Interviewer: How does a small helical protein grip a surface where greasy side chains lie among glutamates? That is the problem posed by this site on a RelE/ParE family toxin, from a type II toxin-antitoxin system of Flexithrix dorotheae.

The target: MELYQVIFSHKAFEDVQEAVEWYEEQKQGLGIEFTLKLEEAKVLLESNPELYRKVEAEIRKMSLKKFPYALFYEIDEPAREVGIIAVLHHKRGPEVFKKRLKLE

The starting binder, 82 residues long: MSRDEEKREIYLYLFEKGYELAKRSKDKEEFRKEFYKASAELAEELQRSGSKLSFFEIILVVLAAMRATLGLAEAIEELRRQ

Backbone model:
């Protein structure tokens, strides 16, 4: 069975780094737990990227367990890739997400 | 290259980047922003190059390098407020 390759864009990776640092400042180990939930999400997207619905054009949204963050992603079926374009807190997500679509 | 060797090379690269950024950044907020950009670029390259490191391992190495150089950036910021 061939899996999708999940790639975080550099902006999505920046989102993750900011979140991890913030959670570590709140409580030691919490950013580690956040990262583990992201890894679980990545594994799910590697096998079943169509599981989650589209929220804008071809972009899909997956909410993280335990944390108020979501992954925004698109599927490149010919390349069998899943591109994570943003990892955003629910409060900020809609505006930041829309700006990234216009710039990409 | 082994996973431990790859982690060490990534850490040293990011430490050098963080050291240079700490010297030239005006404050720790600018330092964080620029460090995240550099580490995100590296992380994207690792994902595409077939690195043996997991996403989790990459994040941990980046966090370690960030913490190691943030204190330097804070110290430089304080010295500038003489």
């Amino acid at each position: 069975m061939e899996l999708y390759q999940v790639i975080f864009s550099h902006k999505a990776f920046e989102d993750v780094q900011e979140a991890v640092e913030w959670y570590e400042e709140q409580k030691q180990g919490l950013g580690i737990e956040f990262t583990l939930k992201l890894e679980e999400a990545k594994v799910l997207l590697e096998s079943n990227p169509e599981l989650y619905r589209k929220v804008e054009a071809e972009i899909r949204k997956m909410s993280l367990k335990k944390f108020p963050y979501a992954l925004f992603y698109e599927i490149d079926e010919p390349a069998r890739e899943v591109g994570i374009i943003a990892v955003l807190h629910h409060k900020r997500g809609p505006e930041v997400f829309k700006k990234r679509l216009k710039l990409e | 290259m082994s996973r431990d060797e790859e982690k060490r090379e990534i850490y040293l690269y990011l430490f050098e980047k963080g050291y240079e950024l700490a010297k030239r950044s005006k404050d720790k907020e600018e330092f964080r922003k620029e460090f995240y950009k550099a580490s995100a670029e590296l992380a994207e390259e690792l994902q595409r190059s077939g690195s043996k490191l997991s996403f989790f391992e990459i994040i941990l190495v980046v966090l370690a390098a960030m913490r190691a150089t943030l204190g330097l950036a804070e110290a430089i910021e304080e010295l500038r407020r003489q």

Designer: Every structure and outcome here is computed, not measured. Each variant is compared with the template, the best design so far.

Interviewer: Binder R67, on helix 3, forms a salt bridge with target E24. By your best estimate, does R67K strengthen, weaken or preserve binding?

Designer: Preserves it, by this estimate. Lysine only grazes E24, so that bridge seems dispensable. The template stays.

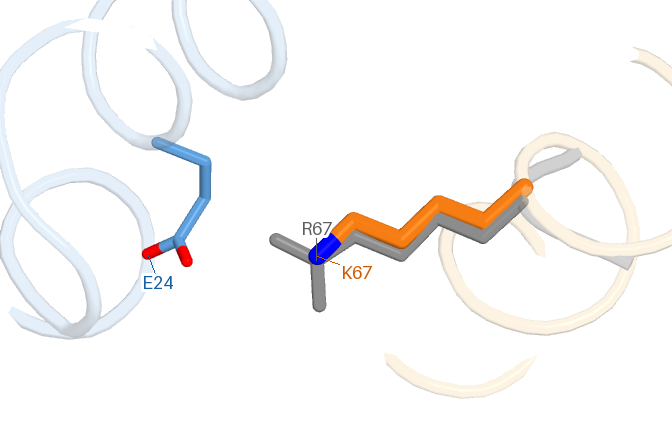
R67K beside target E24, with the old side chain gray, the new one orange and target residues blue. Throughout, dashed lines are the polar contacts of just the one model drawn; the text counts only contacts that most of the models share.

Interviewer: On helix 2, R32 rests against target E21 and forms salt bridges with E21 and E25, while K37 brushes target E14. Your verdict on R32H+K37H: tighter, looser or the same?

Designer: Looser, as predicted. H32 hydrogen-bonds to E21, and H37 to E14. Mostly neutral histidine probably cannot replace the charge pairing, though neither substitution is isolated.

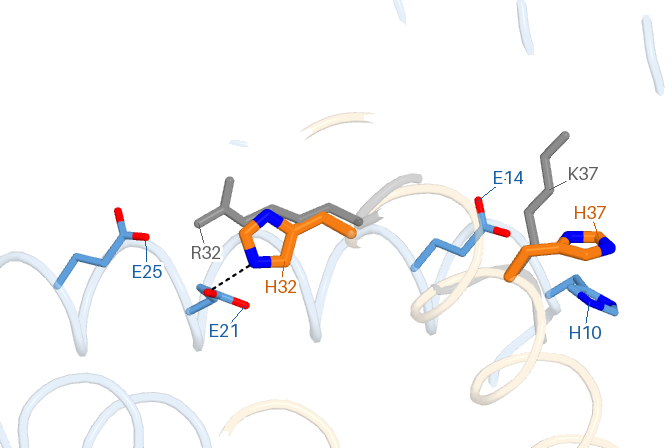
R32H+K37H with target H10, E14, E21 and E25.

Interviewer: S39 hydrogen-bonds to target Q17. Does S39G disrupt association?

Designer: No, predicted association is about the same. Glycine just reaches target F13, and Q47 loses contacts, but binder I59 picks up Q17, perhaps compensating. Serine stays.

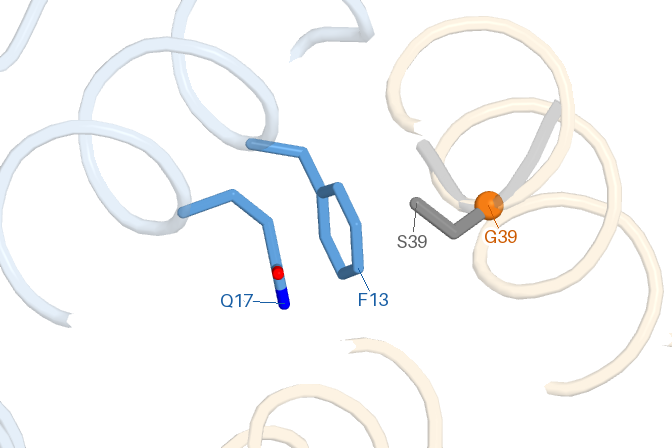
S39G with target F13 and Q17.

Interviewer: Take R32 alone, with its bridges to target E21 and E25. Does R32E retain, exceed or fall short of the template's binding?

Designer: It falls short in the model. Glutamate makes no lasting contact, and binder Y36 loses its hydrogen bond to E21. Repulsion between like charges is a likely cause.

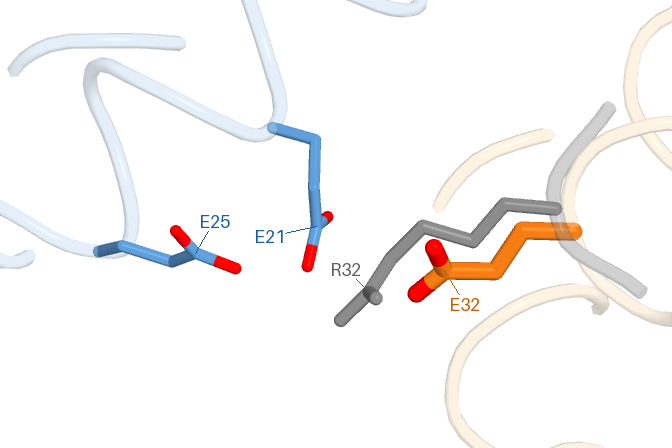
R32E with target E21 and E25.

Interviewer: A43 lies against target F13, while S54, in a loop, has no stable contact. What is your estimate for A43G+S54T?

Designer: It strengthens binding, by this estimate, and becomes the template. G43 barely reaches F13, and T54 skims target E39. Binder F55 gains a backbone hydrogen bond to E39, and E44 meets target S9. The binder may settle differently, but neither substitution can take the credit alone.

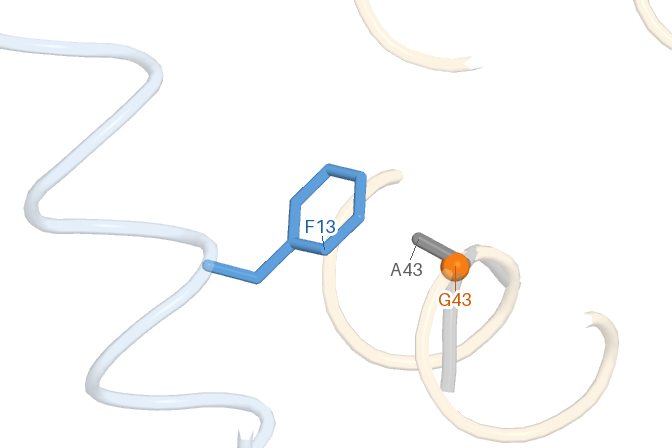
A43G with target F13.

Interviewer: L63, on helix 3, touches target V20. Is L63F tighter, looser or the same?

Designer: Tighter, the prediction says, so it is carried forward. The ring spans target V20, E21 and E24, and binder M66 now meets E21. Glutamate has a hydrocarbon stem, and covering those stems may outweigh losing R67's bridge and I59's contact with V20.

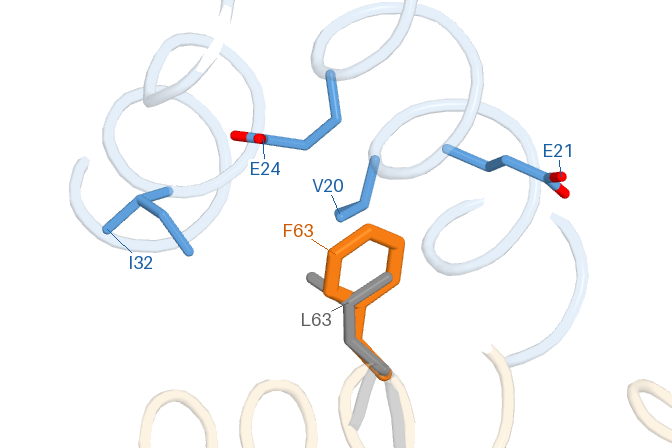
L63F with target V20, E21, E24 and I32.

Interviewer: With R32 bridging target E21 and E25, and F63 covering V20, E21 and E24, does R32S+F63W disrupt association?

Designer: Yes, predicted association suffers. Serine has no steady partner, and tryptophan keeps V20 and E24 but loses E21. The missing charge could explain this, so tryptophan's own effect remains unknown.

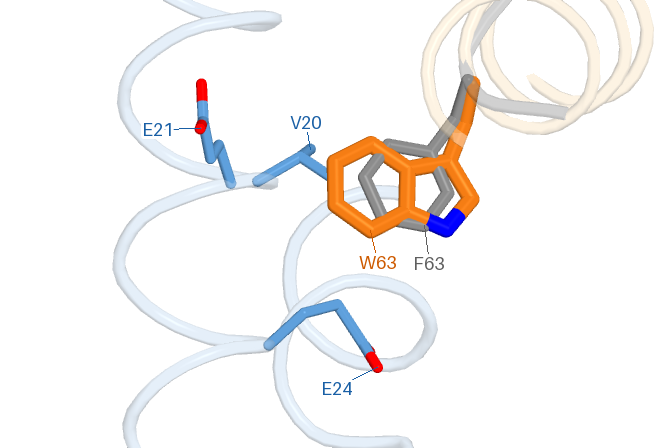
F63W with target V20, E21 and E24.

Interviewer: R32D also replaces the arginine paired with target E21 and E25. Does it retain, exceed or fall short of the template's binding?

Designer: It is predicted to fall far short. Aspartate finds no partner, and backbone hydrogen bonds from binder Y36 and F55 disappear. A negative charge facing these glutamates probably unsettles the wider interface.

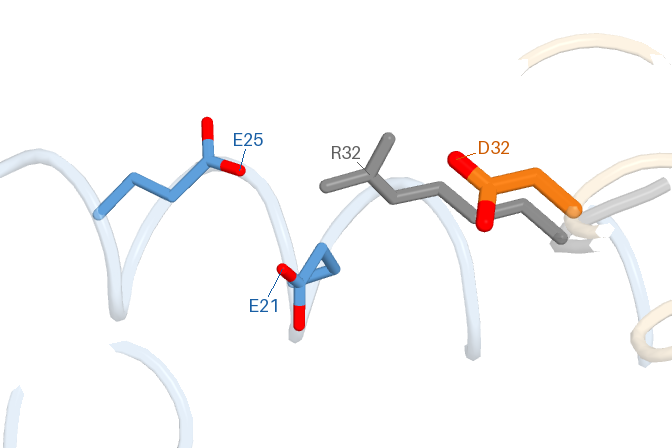
R32D with target E21 and E25.

Interviewer: Q47 lies against target I7 and F8, with hydrogen bonds to Q5 and the F8 backbone. Would you expect Q47R to strengthen, weaken or preserve binding?

Designer: Weaken it greatly, by this estimate. Arginine keeps only I7, and binder Y36 and S39 lose their hydrogen bonds to target Q17. Glutamine's amide, both donor and acceptor, seems to fit this strand in a way the longer arginine cannot.

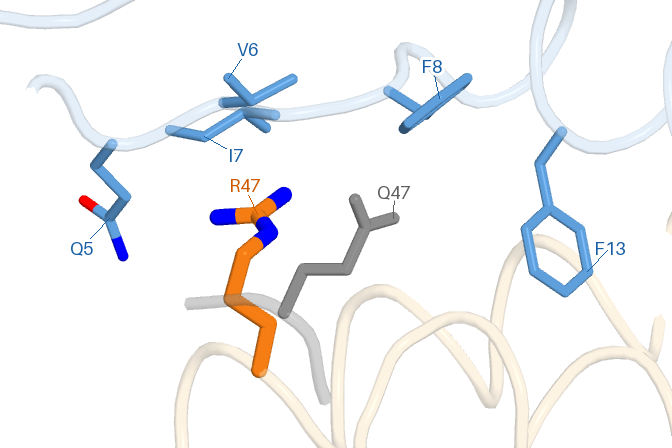
Q47R with target Q5, V6, I7, F8 and F13.

Interviewer: Y36 sits against target Q17 and E18, hydrogen-bonding to E21 and, through backbone, to Q17. Your verdict on Y36F?

Designer: About the same predicted binding. Phenylalanine keeps the Q17 and E18 contacts and leans on E21 without the hydrogen bond, suggesting the hydroxyl is optional. Tyrosine stays.

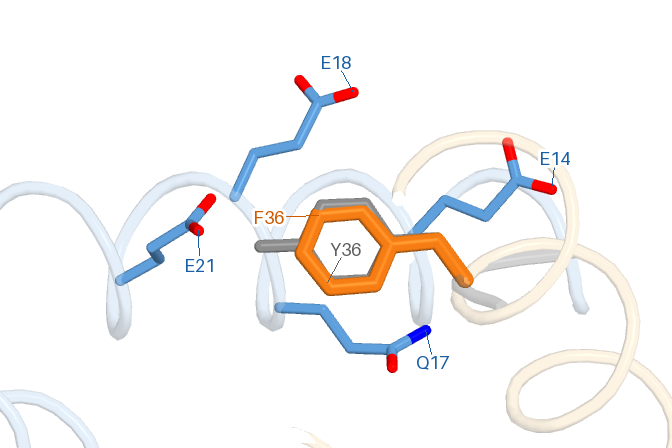
Y36F with target E14, Q17, E18 and E21.

Interviewer: A40 nestles against target H10, F13 and E14. Does A40I disrupt association?

Designer: Yes, severely in the prediction, which no longer places the binder reliably. There are no trustworthy contacts to read, but a branched side chain probably overfills this close approach between helices.

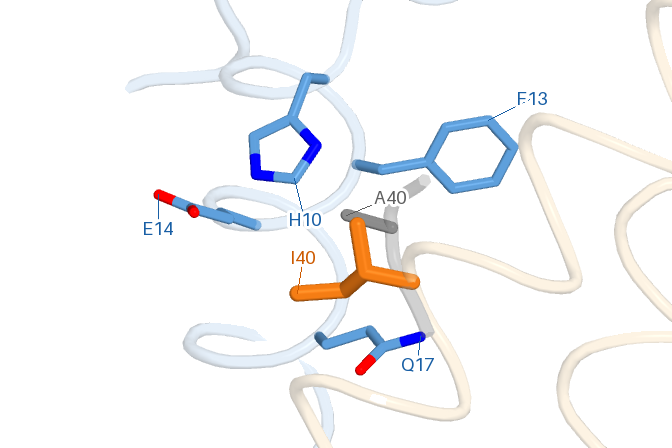
A40I with target H10, F13, E14 and Q17.

Interviewer: F56 covers target I32, T35, L36 and E39, with a backbone hydrogen bond to E39. How does F56S compare with the template?

Designer: It retains the modelled binding, and is not adopted. Serine keeps T35 and the backbone bond. The contacts don't explain why losing so much hydrophobic packing costs so little.

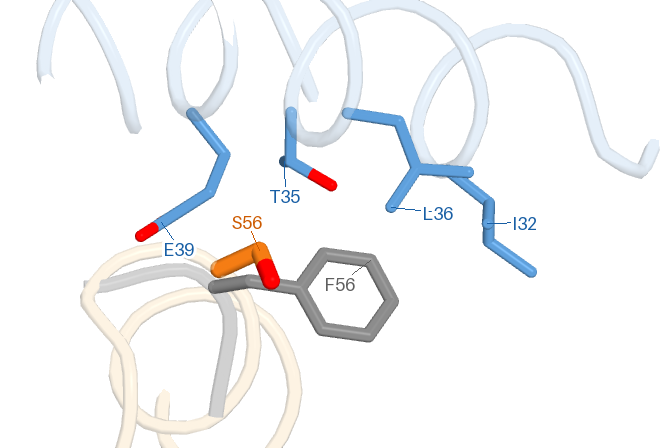
F56S with target I32, T35, L36 and E39.

Interviewer: I59 touches target F13, V16 and T35. What do you estimate for I59M?

Designer: Binding is preserved, by this estimate. Methionine keeps those partners and adds target Q17, while binder F63 loses E21. Either hydrophobic shape seems to serve, and isoleucine stays.

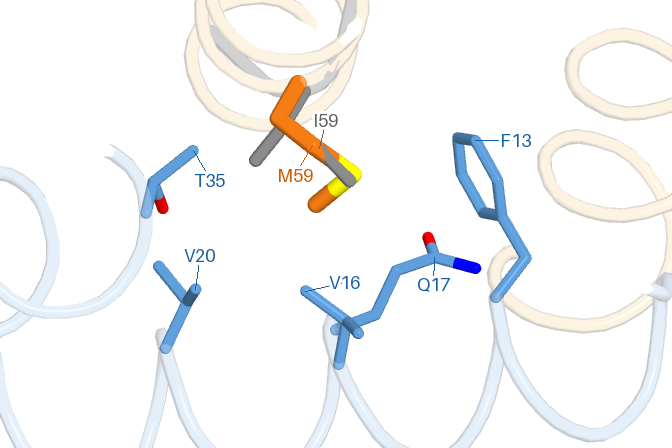
I59M with target F13, V16, Q17, V20 and T35.

Interviewer: R32 still bridges target E21 and E25. Is R32K tighter, looser or the same?

Designer: The same, as modelled, so arginine stays. Lysine rests on E21 and bridges only to it. Since every variant that removes this positive charge fares worse, a cation reaching E21 appears to be what counts.

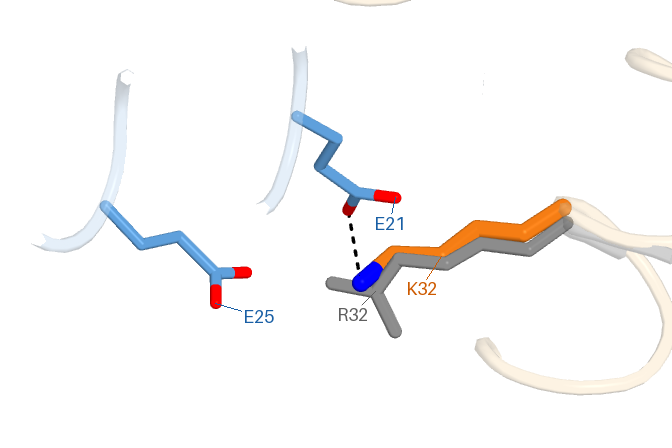
R32K with target E21 and E25.

Interviewer: M66, on helix 3, lies against target E21. Does M66F disrupt association?

Designer: No, predicted association is promoted, and this becomes the template. Phenylalanine also lies against E21, and binder E41 gains contact with target H10. A rigid ring may cover the glutamate's stem better, though the contacts say little about why.

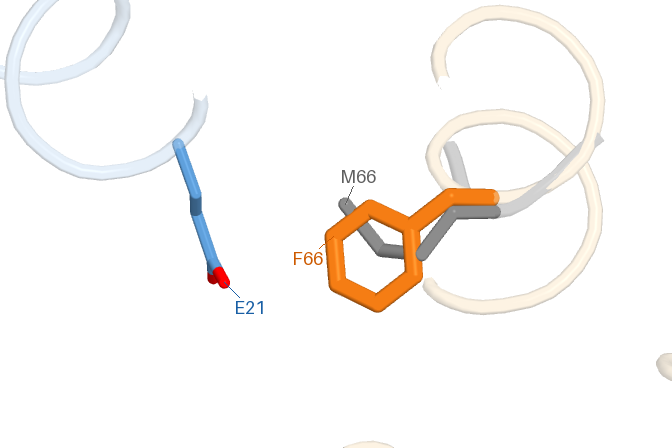
M66F with target E21.

Interviewer: Back to A40, against target H10, F13 and E14. Does A40G retain, exceed or fall short of the template's binding?

Designer: It retains it, by prediction, and alanine stays. Glycine only skims target H10, F13 and Q17. Given the isoleucine result, smallness probably matters more here than contact.

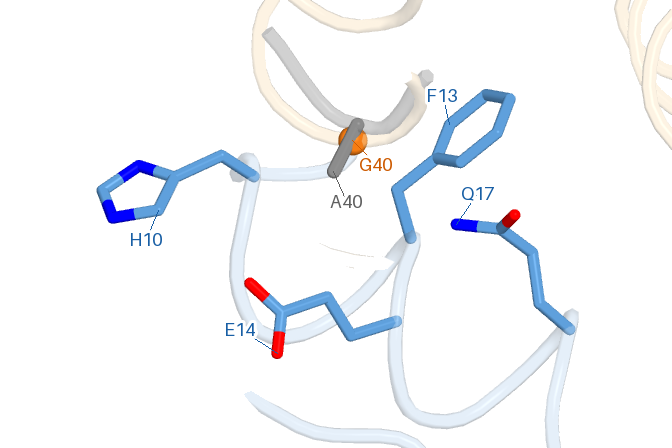
A40G with target H10, F13, E14 and Q17.

Interviewer: Which design is best overall?

Designer: The one carrying A43G+S54T+L63F+M66F. It has a confidently modelled interface and is predicted to bind far better than the start.

Its sequence: MSRDEEKREIYLYLFEKGYELAKRSKDKEEFRKEFYKASAELGEELQRSGSKLTFFEIILVVFAAFRATLGLAEAIEELRRQ

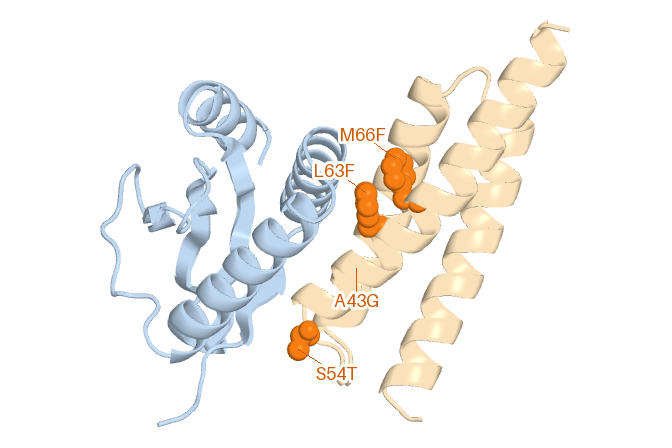
The final complex, target pale blue and binder pale orange, with side chains that differ from the start as orange spheres.

Interviewer: So what does this target want from a binder?

Designer: On helix 2, the predictions favor arginine or lysine at 32, facing target E21; alanine or glycine at 40, near target H10 and F13; and glutamine at 47, along the target strand. Either tyrosine or phenylalanine serves at 36. Glycine at 43 and threonine at loop position 54 are favored as a pair.

On helix 3, they favor phenylalanine at 63 and 66, over the target's V20, E21 and E24 patch. F55, I58, I59 and V62 gather around target F13, though only 59 is varied, and it accepts methionine. Positions 39, 56 and 67 tolerate the changes tried. The predictions argue against losing the positive charge at 32, above all to aspartate, against arginine at 47, and against bulk at 40.